User: How can a small binder grip a surface where hydrophobic patches and an exposed strand edge lie among charged side chains? The target is a bacterial thioesterase domain-containing protein.

Target: MIDRARFVRFYGFRVIKVGDGSCTLELPHRKALERPGGIINGPSLMAAADCAMWLAIKGRFGLDYDALTSDLNTAFLSPAKAEHVYCTARILKAGRRRIYGTAECHNRSGRLFTHHTMTYVRVT

Starting minibinder: EFEEMTKKELRKLLKKAYKKFKKNGKKLDLEVKRALFIVIAILWTQGEIDVDIEDFPKNPKDIEKLIKAILKKLEKQ

In silico complex, binder last:
């Protein structure tokens, strides 16, 4: 199992809200996350999406539910510059062993930076 | 645009779950599991507690100790 707690600590993700099958987390802005041009790097946004969905899954099914990322697709829609990023993940379908959902990285006002589609597979 | 869950809301959520936990013979049902996870995920990522979101106790006595400790911390604020 991948230790997602280390990624949470590395990126400094702050969990803002956990609903039934949803999670919003904050990726605090740090200069270290920028690529040339002052844009937040794409891998950090993908990590936020993966973590947000993992948290949404745990928030819906409980802390002993384990699932691994099978697929993560990202559309980079607008650059994120010099601001905190918020990622909202939502479960769209949960079958017996597979979970499909989406996540979006956005700013506080809802301006969309990325859109993600994701599939997770239960390991237990 | 979106609302952050407050510590008052977290305390209320965990108190409700703790009451159910005790009433049902200290069983970790889904409602209790979800409440614990939500509270720990928020507090841990915000630096308020040291309990890792992936490292939860398994036995009822340790779970109860954890719930009580978190509730006590939330009531001080």
């Amino acid at each position: 199992m991948i230790d997602r707690a280390r990624f949470v600590r590395f990126y400094g993700f702050r969990v803002i809200k956990v609903g039934d099958g949803s999670c919003t987390l904050e990726l605090p802005h740090r200069k270290a996350l920028e690529r040339p041009g002052g844009i937040i790097n794409g891998p950090s946004l993908m990590a936020a999406a993966d973590c947000a969905m993992w948290l949404a899954i745990k928030g819906r099914f409980g802390l002993d539910y384990d699932a691994l990322t099978s697929d993560l697709n990202t559309a980079f829609l607008s650059p994120a510059k010099a601001e905190h990023v918020y990622c909202t993940a939502r479960i769209l379908k949960a079958g017996r062993r597979r979970i499909y959902g989406t996540a979006e990285c956005h700013n506080r006002s809802g301006r969309l930076f990325t859109h993600h589609t994701m599939t997770y597979v239960r390991v237990t | 645009e979106f609302e952050e869950m407050t510590k008052k809301e977290l305390r209320k959520l965990l108190k409700k779950a703790y009451k159910k936990f005790k009433k049902n013979g200290k069983k970790l049902d889904l409602e209790v599991k979800r409440a614990l996870f939500i509270v720990i995920a928020i507090l841990w990522t915000q630096g308020e507690i040291d309990v890792d979101i992936e490292d939860f106790p398994k036995n009822p006595k340790d779970i109860e100790k954890l719930i009580k400790a978190i509730l006590k911390k939330l009531e001080k604020q």

Advisor: It has to cover the greasy patches while giving polar groups partners. The binder's second helix lies across target V15, V18, L55 and L63, and binder M5 forms a backbone hydrogen bond with target I16. All structures and outcomes here are computed predictions, with no binding measured.

User: What do the binder changes E4->M, L30->M, I38->F and W44->F do together?

Advisor: On the target, E4 salt-bridges R14, L30 touches F61, I38 meets V18, and W44 covers A5, V8 and R9. This mutant is predicted to weaken binding, so the start remains the incumbent, the design each mutant builds on. The salt bridge and R9 contact disappear, M30 only grazes F61, and M4 takes over M5's backbone bond. Any of these could contribute.

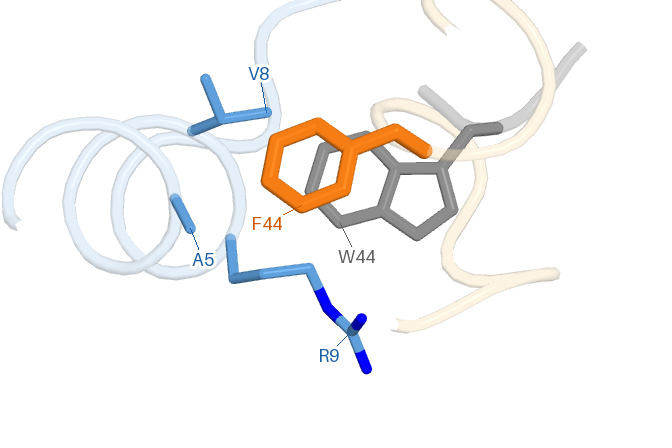
W44->F beside target A5, V8 and R9, with the old side chain gray, the new one orange and target residues blue. Only one of the repeated predictions is pictured each time, with dashes for its possible hydrogen bonds; the description keeps to bonds found in a majority of the models.

User: What about F2->Y with T45->S?

Advisor: F2, in a loop, rests on target I16, T24, Y86, H106 and R108; helical T45 touches target R14 and bonds to V15's backbone. Predicted binding is essentially unchanged, and the incumbent stays. Y2 trades some packing for a hydrogen bond to H106, while serine's hydroxyl apparently does threonine's job.

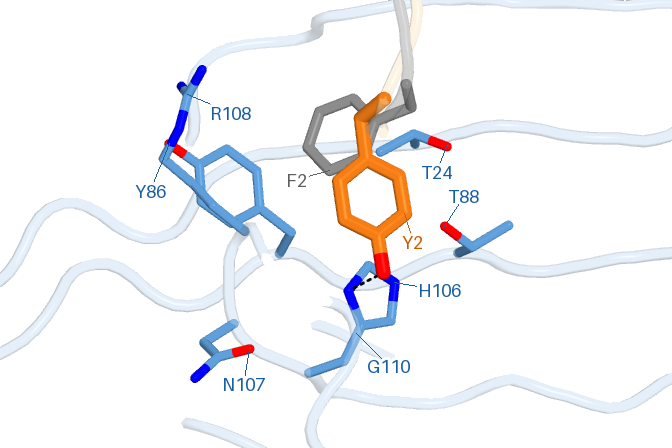
F2->Y among target T24, Y86, H106 and R108.

User: And I38->T with W44->Y?

Advisor: These helix residues contact target V18 and the A5, V8, R9 patch, respectively. The pair is expected to enhance affinity and is carried forward. T38 still meets V18, Y44 only brushes R9, and binder A41 gains target V15. Smaller side chains may let the helix settle better, though neither change is isolated.

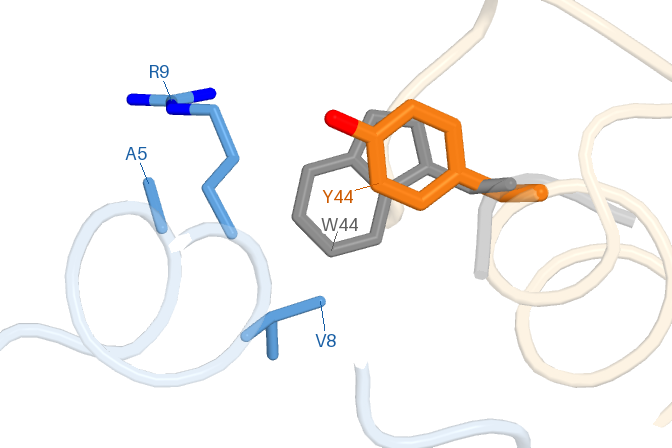
W44->Y near target A5, V8 and R9.

User: How does E4->P with R34->K fare?

Advisor: E4 now touches target I16, while R34 salt-bridges target D20 and bonds to R60's backbone. Predicted binding is sharply reduced. K34 keeps the salt bridge without that backbone bond, and binder M5 loses target I16 and K17. Proline's rigidity may disturb the neighboring strand pairing in this setting.

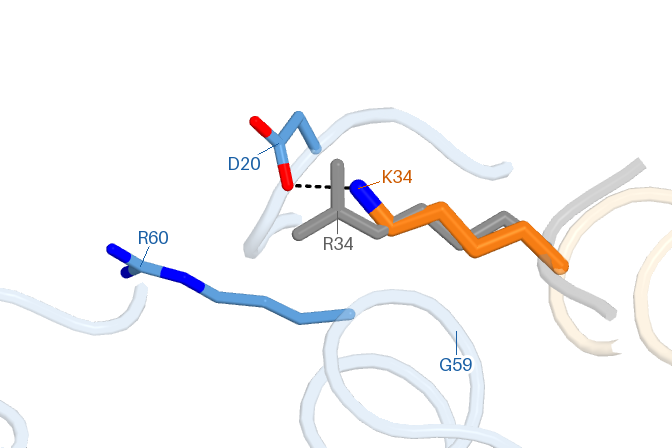
R34->K with target D20, G59 and R60.

User: Suppose E4->P comes with K7->Y instead?

Advisor: E4 lies against target I16; K7, in the first helix, has no steady partner. By the model, this mutant is far less likely to bind. Y7 finds no partner either, the pose shifts, and M5 again loses its backbone bond, a plausible shared cause.

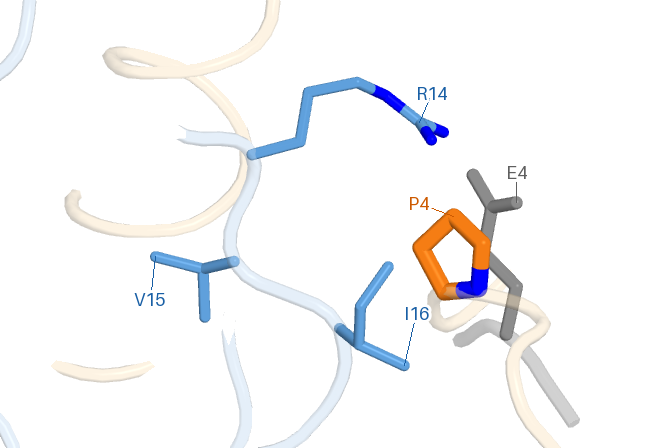
E4->P by target R14, V15 and I16, with the old binder overlaid on the new pose.

User: What happens with F2->N and Q46->R?

Advisor: F2 covers target I16, Y86, H106 and R108; Q46 touches target R14 and bonds to V15's backbone. The changes are expected to reduce affinity. N2 makes only glancing contacts, M5 loses its pairing, and R46 gives up the V15 bond while placing positive charge beside R14, which probably repels it.

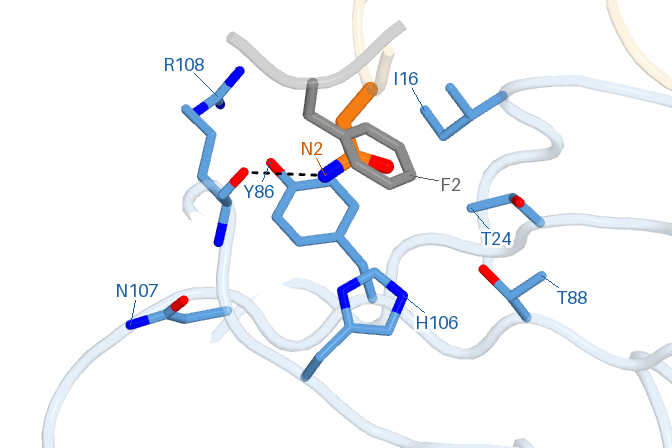
F2->N among target I16, Y86, H106 and R108.

User: And M5->I with F37->Y?

Advisor: M5 holds target I16 and K17, and F37 sits mid-helix against target V18, L55, K58, G59 and L63. This is predicted to weaken binding greatly. No reliable pose emerges, so contacts cannot explain it, although burying a hydroxyl in that largely nonpolar patch could be costly.

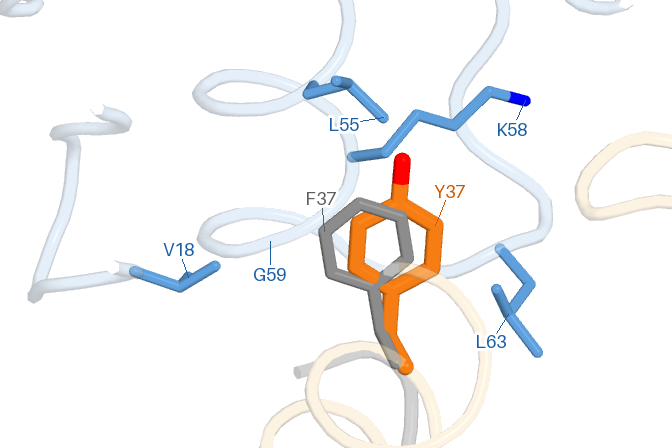
F37->Y with target V18, L55, K58, G59 and L63.

User: What of Y44->L and I53->Y?

Advisor: Y44 skims target R9, and I53, in the loop after the helix, touches target W54. Predicted binding is reduced. L44 has no lasting contact, and Y53 lies against target M1 and L63 instead. Leaving W54's aromatic surface may be part of the cost.

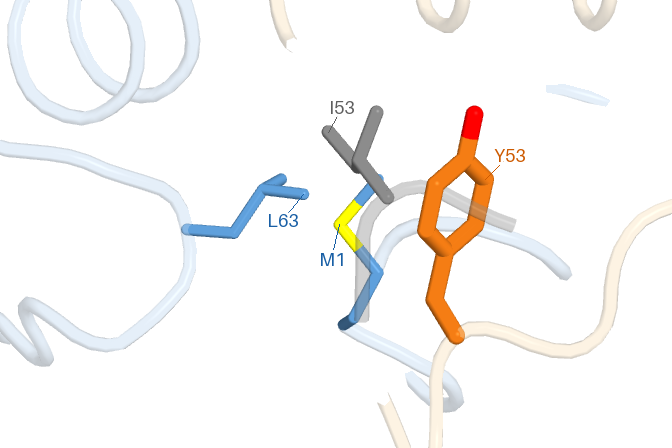
I53->Y near target M1 and L63, with the old binder overlaid on the new pose.

User: How about R34->K, F37->Y, I42->R and E54->A?

Advisor: On the target, R34 pairs with D20, F37 covers the L55 patch, I42 meets V15 and I16, and E54 grazes A5. The model makes this mutant much less likely to bind and cannot place it confidently. Arginine on a hydrophobic stretch of strand is one suspect, and the recurring Y37 is another.

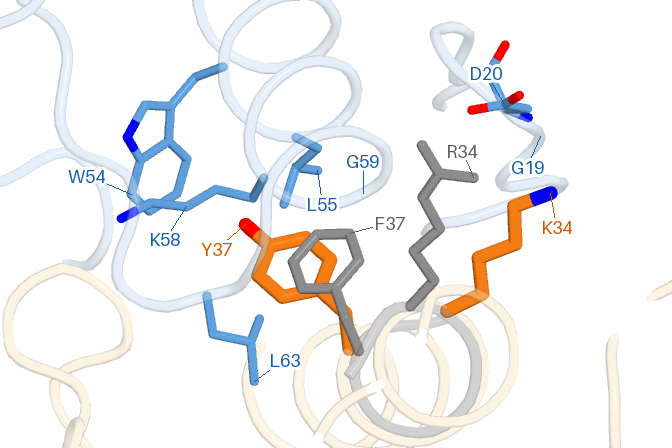
F37->Y and R34->K with target D20, L55, K58 and L63.

User: What does F2->L with T45->I do?

Advisor: F2 lies on target I16, Y86, H106 and R108, and T45 hydrogen-bonds to target V15's backbone. The pair is expected to reduce affinity steeply. L2 keeps most of its neighbors, but I45 cannot make that bond and sits among target V8, V15, C51 and W54. The pose shifts and M5's pairing breaks, suggesting that the hydroxyl helps hold the binder in register.

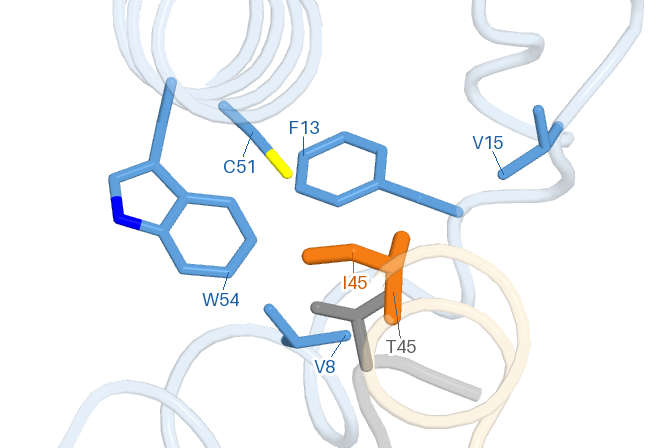
T45->I among target V8, V15, C51 and W54, with the old binder overlaid on the new pose.

User: What about F2->N, R34->K, F37->V and Q46->W?

Advisor: Their target partners include I16 and H106 for F2, D20 and R60 for R34, the L55 patch for F37, and R14 and V15 for Q46. Predicted binding is improved, making this the incumbent. N2 barely reaches I16, K34 keeps the D20 salt bridge, and V37 meets target K58, G62 and L63. W46 retains the V15 bond and lies against R14, which binder E4 salt-bridges again. An indole beside arginine is often favorable, but no single change can take the credit.

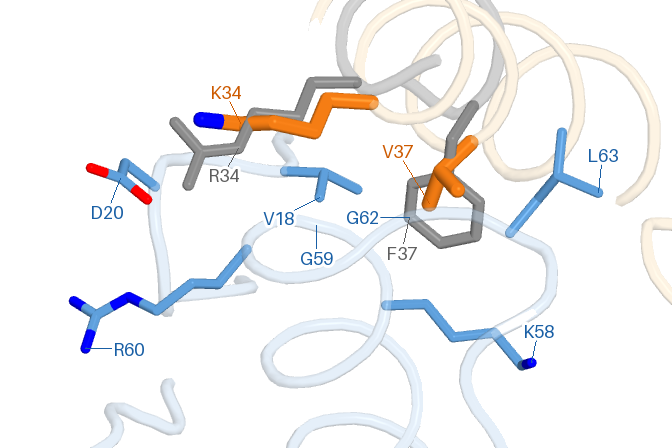
F37->V and R34->K with target D20, K58, R60, G62 and L63.

User: And I42->N with T45->Y?

Advisor: I42 covers target V15, while T45 touches target F13 and R14 and bonds to V15's backbone. These changes are predicted to weaken binding severely. N42 now bonds to that backbone, Y45 reaches target V8 and C51, and the binder shifts, losing M5's pairing. Tyrosine's hydroxyl is probably too far from the helix to stand in for threonine's.

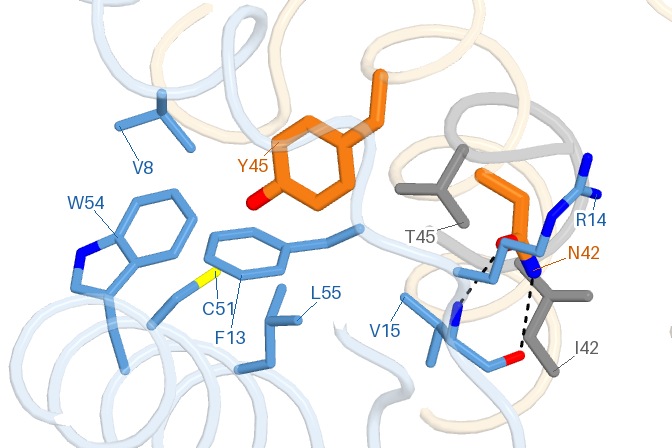
T45->Y and I42->N near target V8, F13, V15 and C51.

User: How do E1->N and A41->F turn out?

Advisor: E1, at the binder's tip, skims target T24; A41 faces target L55 from the helix. This mutant is far less likely to bind, by the model. N1 brushes target R108, and F41 spreads over target W54, L55, K58 and L63, yet M5 loses its backbone bond. Despite its added contacts, the ring may wedge the binder away from the strand.

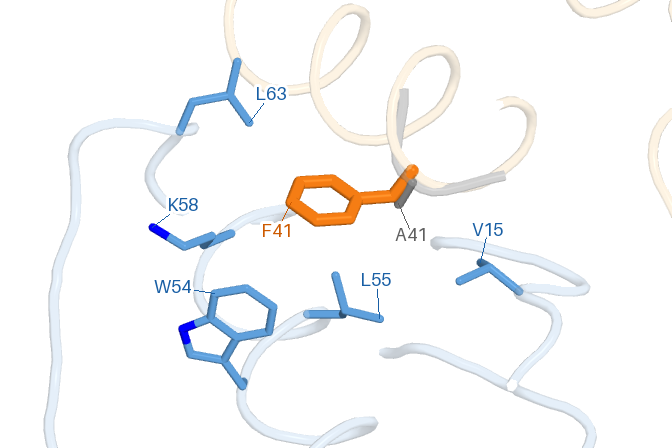
A41->F among target W54, L55, K58 and L63.

User: Suppose L36->Y, A41->L, T45->L and F56->L are combined?

Advisor: Helical L36 and loop residue F56 both touch target L63, A41 meets target L55, and T45 holds target V15's backbone. Predicted binding is greatly reduced. There is no trustworthy pose to read contacts from, but extra bulk at 41 and the missing hydroxyl at 45 both echo earlier losses.

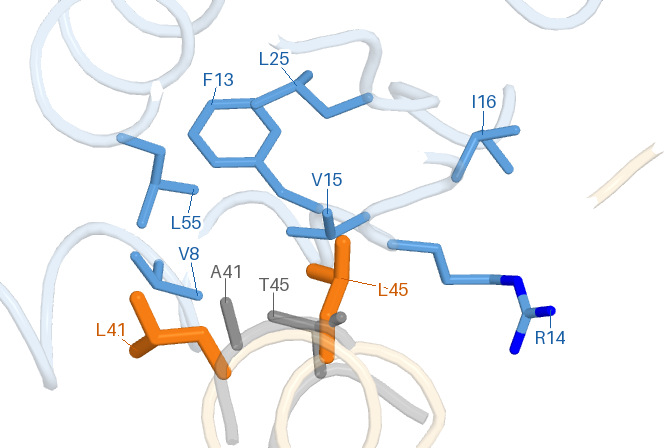
T45->L and A41->L by target F13, R14, V15 and L55, with the mutant overlaid on the earlier pose.

User: What happens with E4->P and T45->S?

Advisor: E4 salt-bridges target R14 and touches I16, while T45 lies along target F13, R14 and V15. Expected affinity is about the same, so the incumbent stays. P4 gives up the salt bridge, S45 keeps the V15 bond, and binder T38 gains a bond to target V18's backbone. M5's pairing survives this time, so proline's effect seems to depend on the surrounding sequence.

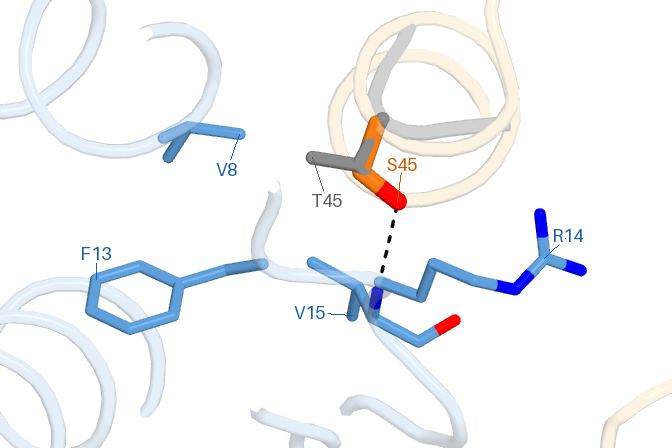
T45->S beside target V8, F13, R14 and V15.

User: What of V37->S with E54->N?

Advisor: V37 contacts target K58, G62 and L63, and loop residue E54 rests on target W54, near the like charge of target D3. The model predicts much weaker binding. S37 bonds to K58's backbone and still touches L63, N54 stays on W54, and binder K33 loses L63. Removing a repulsion should hardly hurt, so lost hydrophobic cover at 37 is the likelier cause.

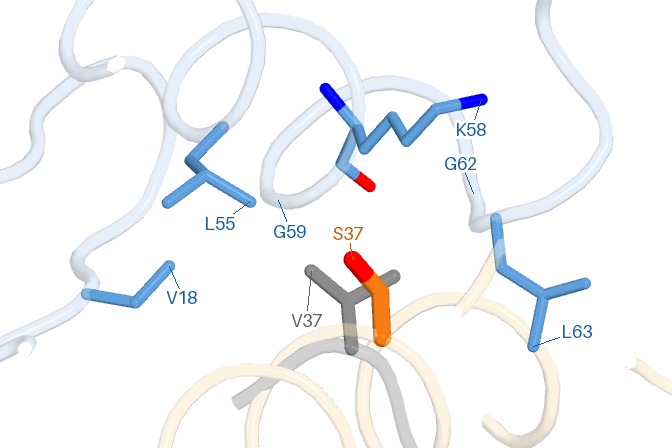
V37->S with target L55, K58, G62 and L63.

User: And E1->S with F56->V?

Advisor: E1 only just reaches target T24, and F56 leans on target L63. This pair is predicted to strengthen binding and joins the incumbent. S1 grazes target R108, V56 keeps L63, and binder V37 loses target G62. These small differences do not explain the gain.

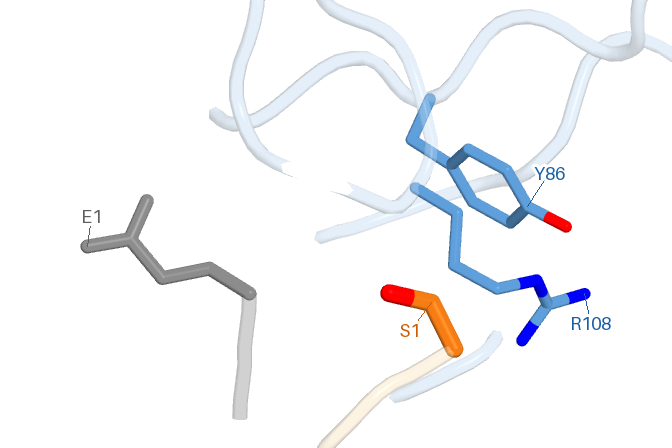
E1->S near target Y86 and R108, with the old binder overlaid on the new pose.

User: Which design comes out best overall?

Advisor: That one, carrying E1->S, F2->N, R34->K, F37->V, I38->T, W44->Y, Q46->W and F56->V. Its predicted binding is far better than the start's, and its interface is modelled with confidence.

Final minibinder: SNEEMTKKELRKLLKKAYKKFKKNGKKLDLEVKKALVTVIAILYTWGEIDVDIEDVPKNPKDIEKLIKAILKKLEKQ

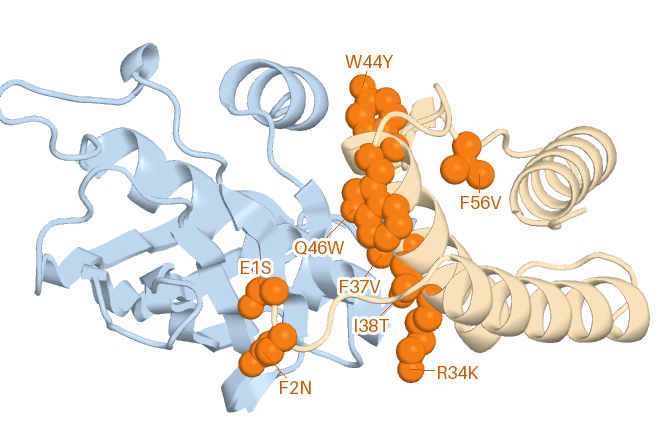
The final complex, with the target pale blue, the binder pale orange and side chains that differ from the start as orange spheres.

User: So what does this target want from a binder?

Advisor: The predictions favor hydrogen bonds along the exposed strand: the backbone of binder M5 paired with target I16, a small hydroxyl side chain such as threonine or serine at binder 45, and a neutral donor such as tryptophan or glutamine at 46, the latter two facing target V15. They also favor compact nonpolar side chains on the helix, with valine at 37 against target L63, alanine at 41 against L55, and isoleucine at 42 against V15. Threonine at 38 suffices for target V18, and isoleucine at 53 covers target W54. Around this core, binder E4, K33 and K34 pair with target R14, D64 and D20, respectively.

The predictions disfavor tyrosine or serine at binder 37, bulk at 41, polar or charged residues at 42, larger hydrophobic side chains at 45, and positive charge at 46. Because every mutant combines changes, each of these preferences is an inference.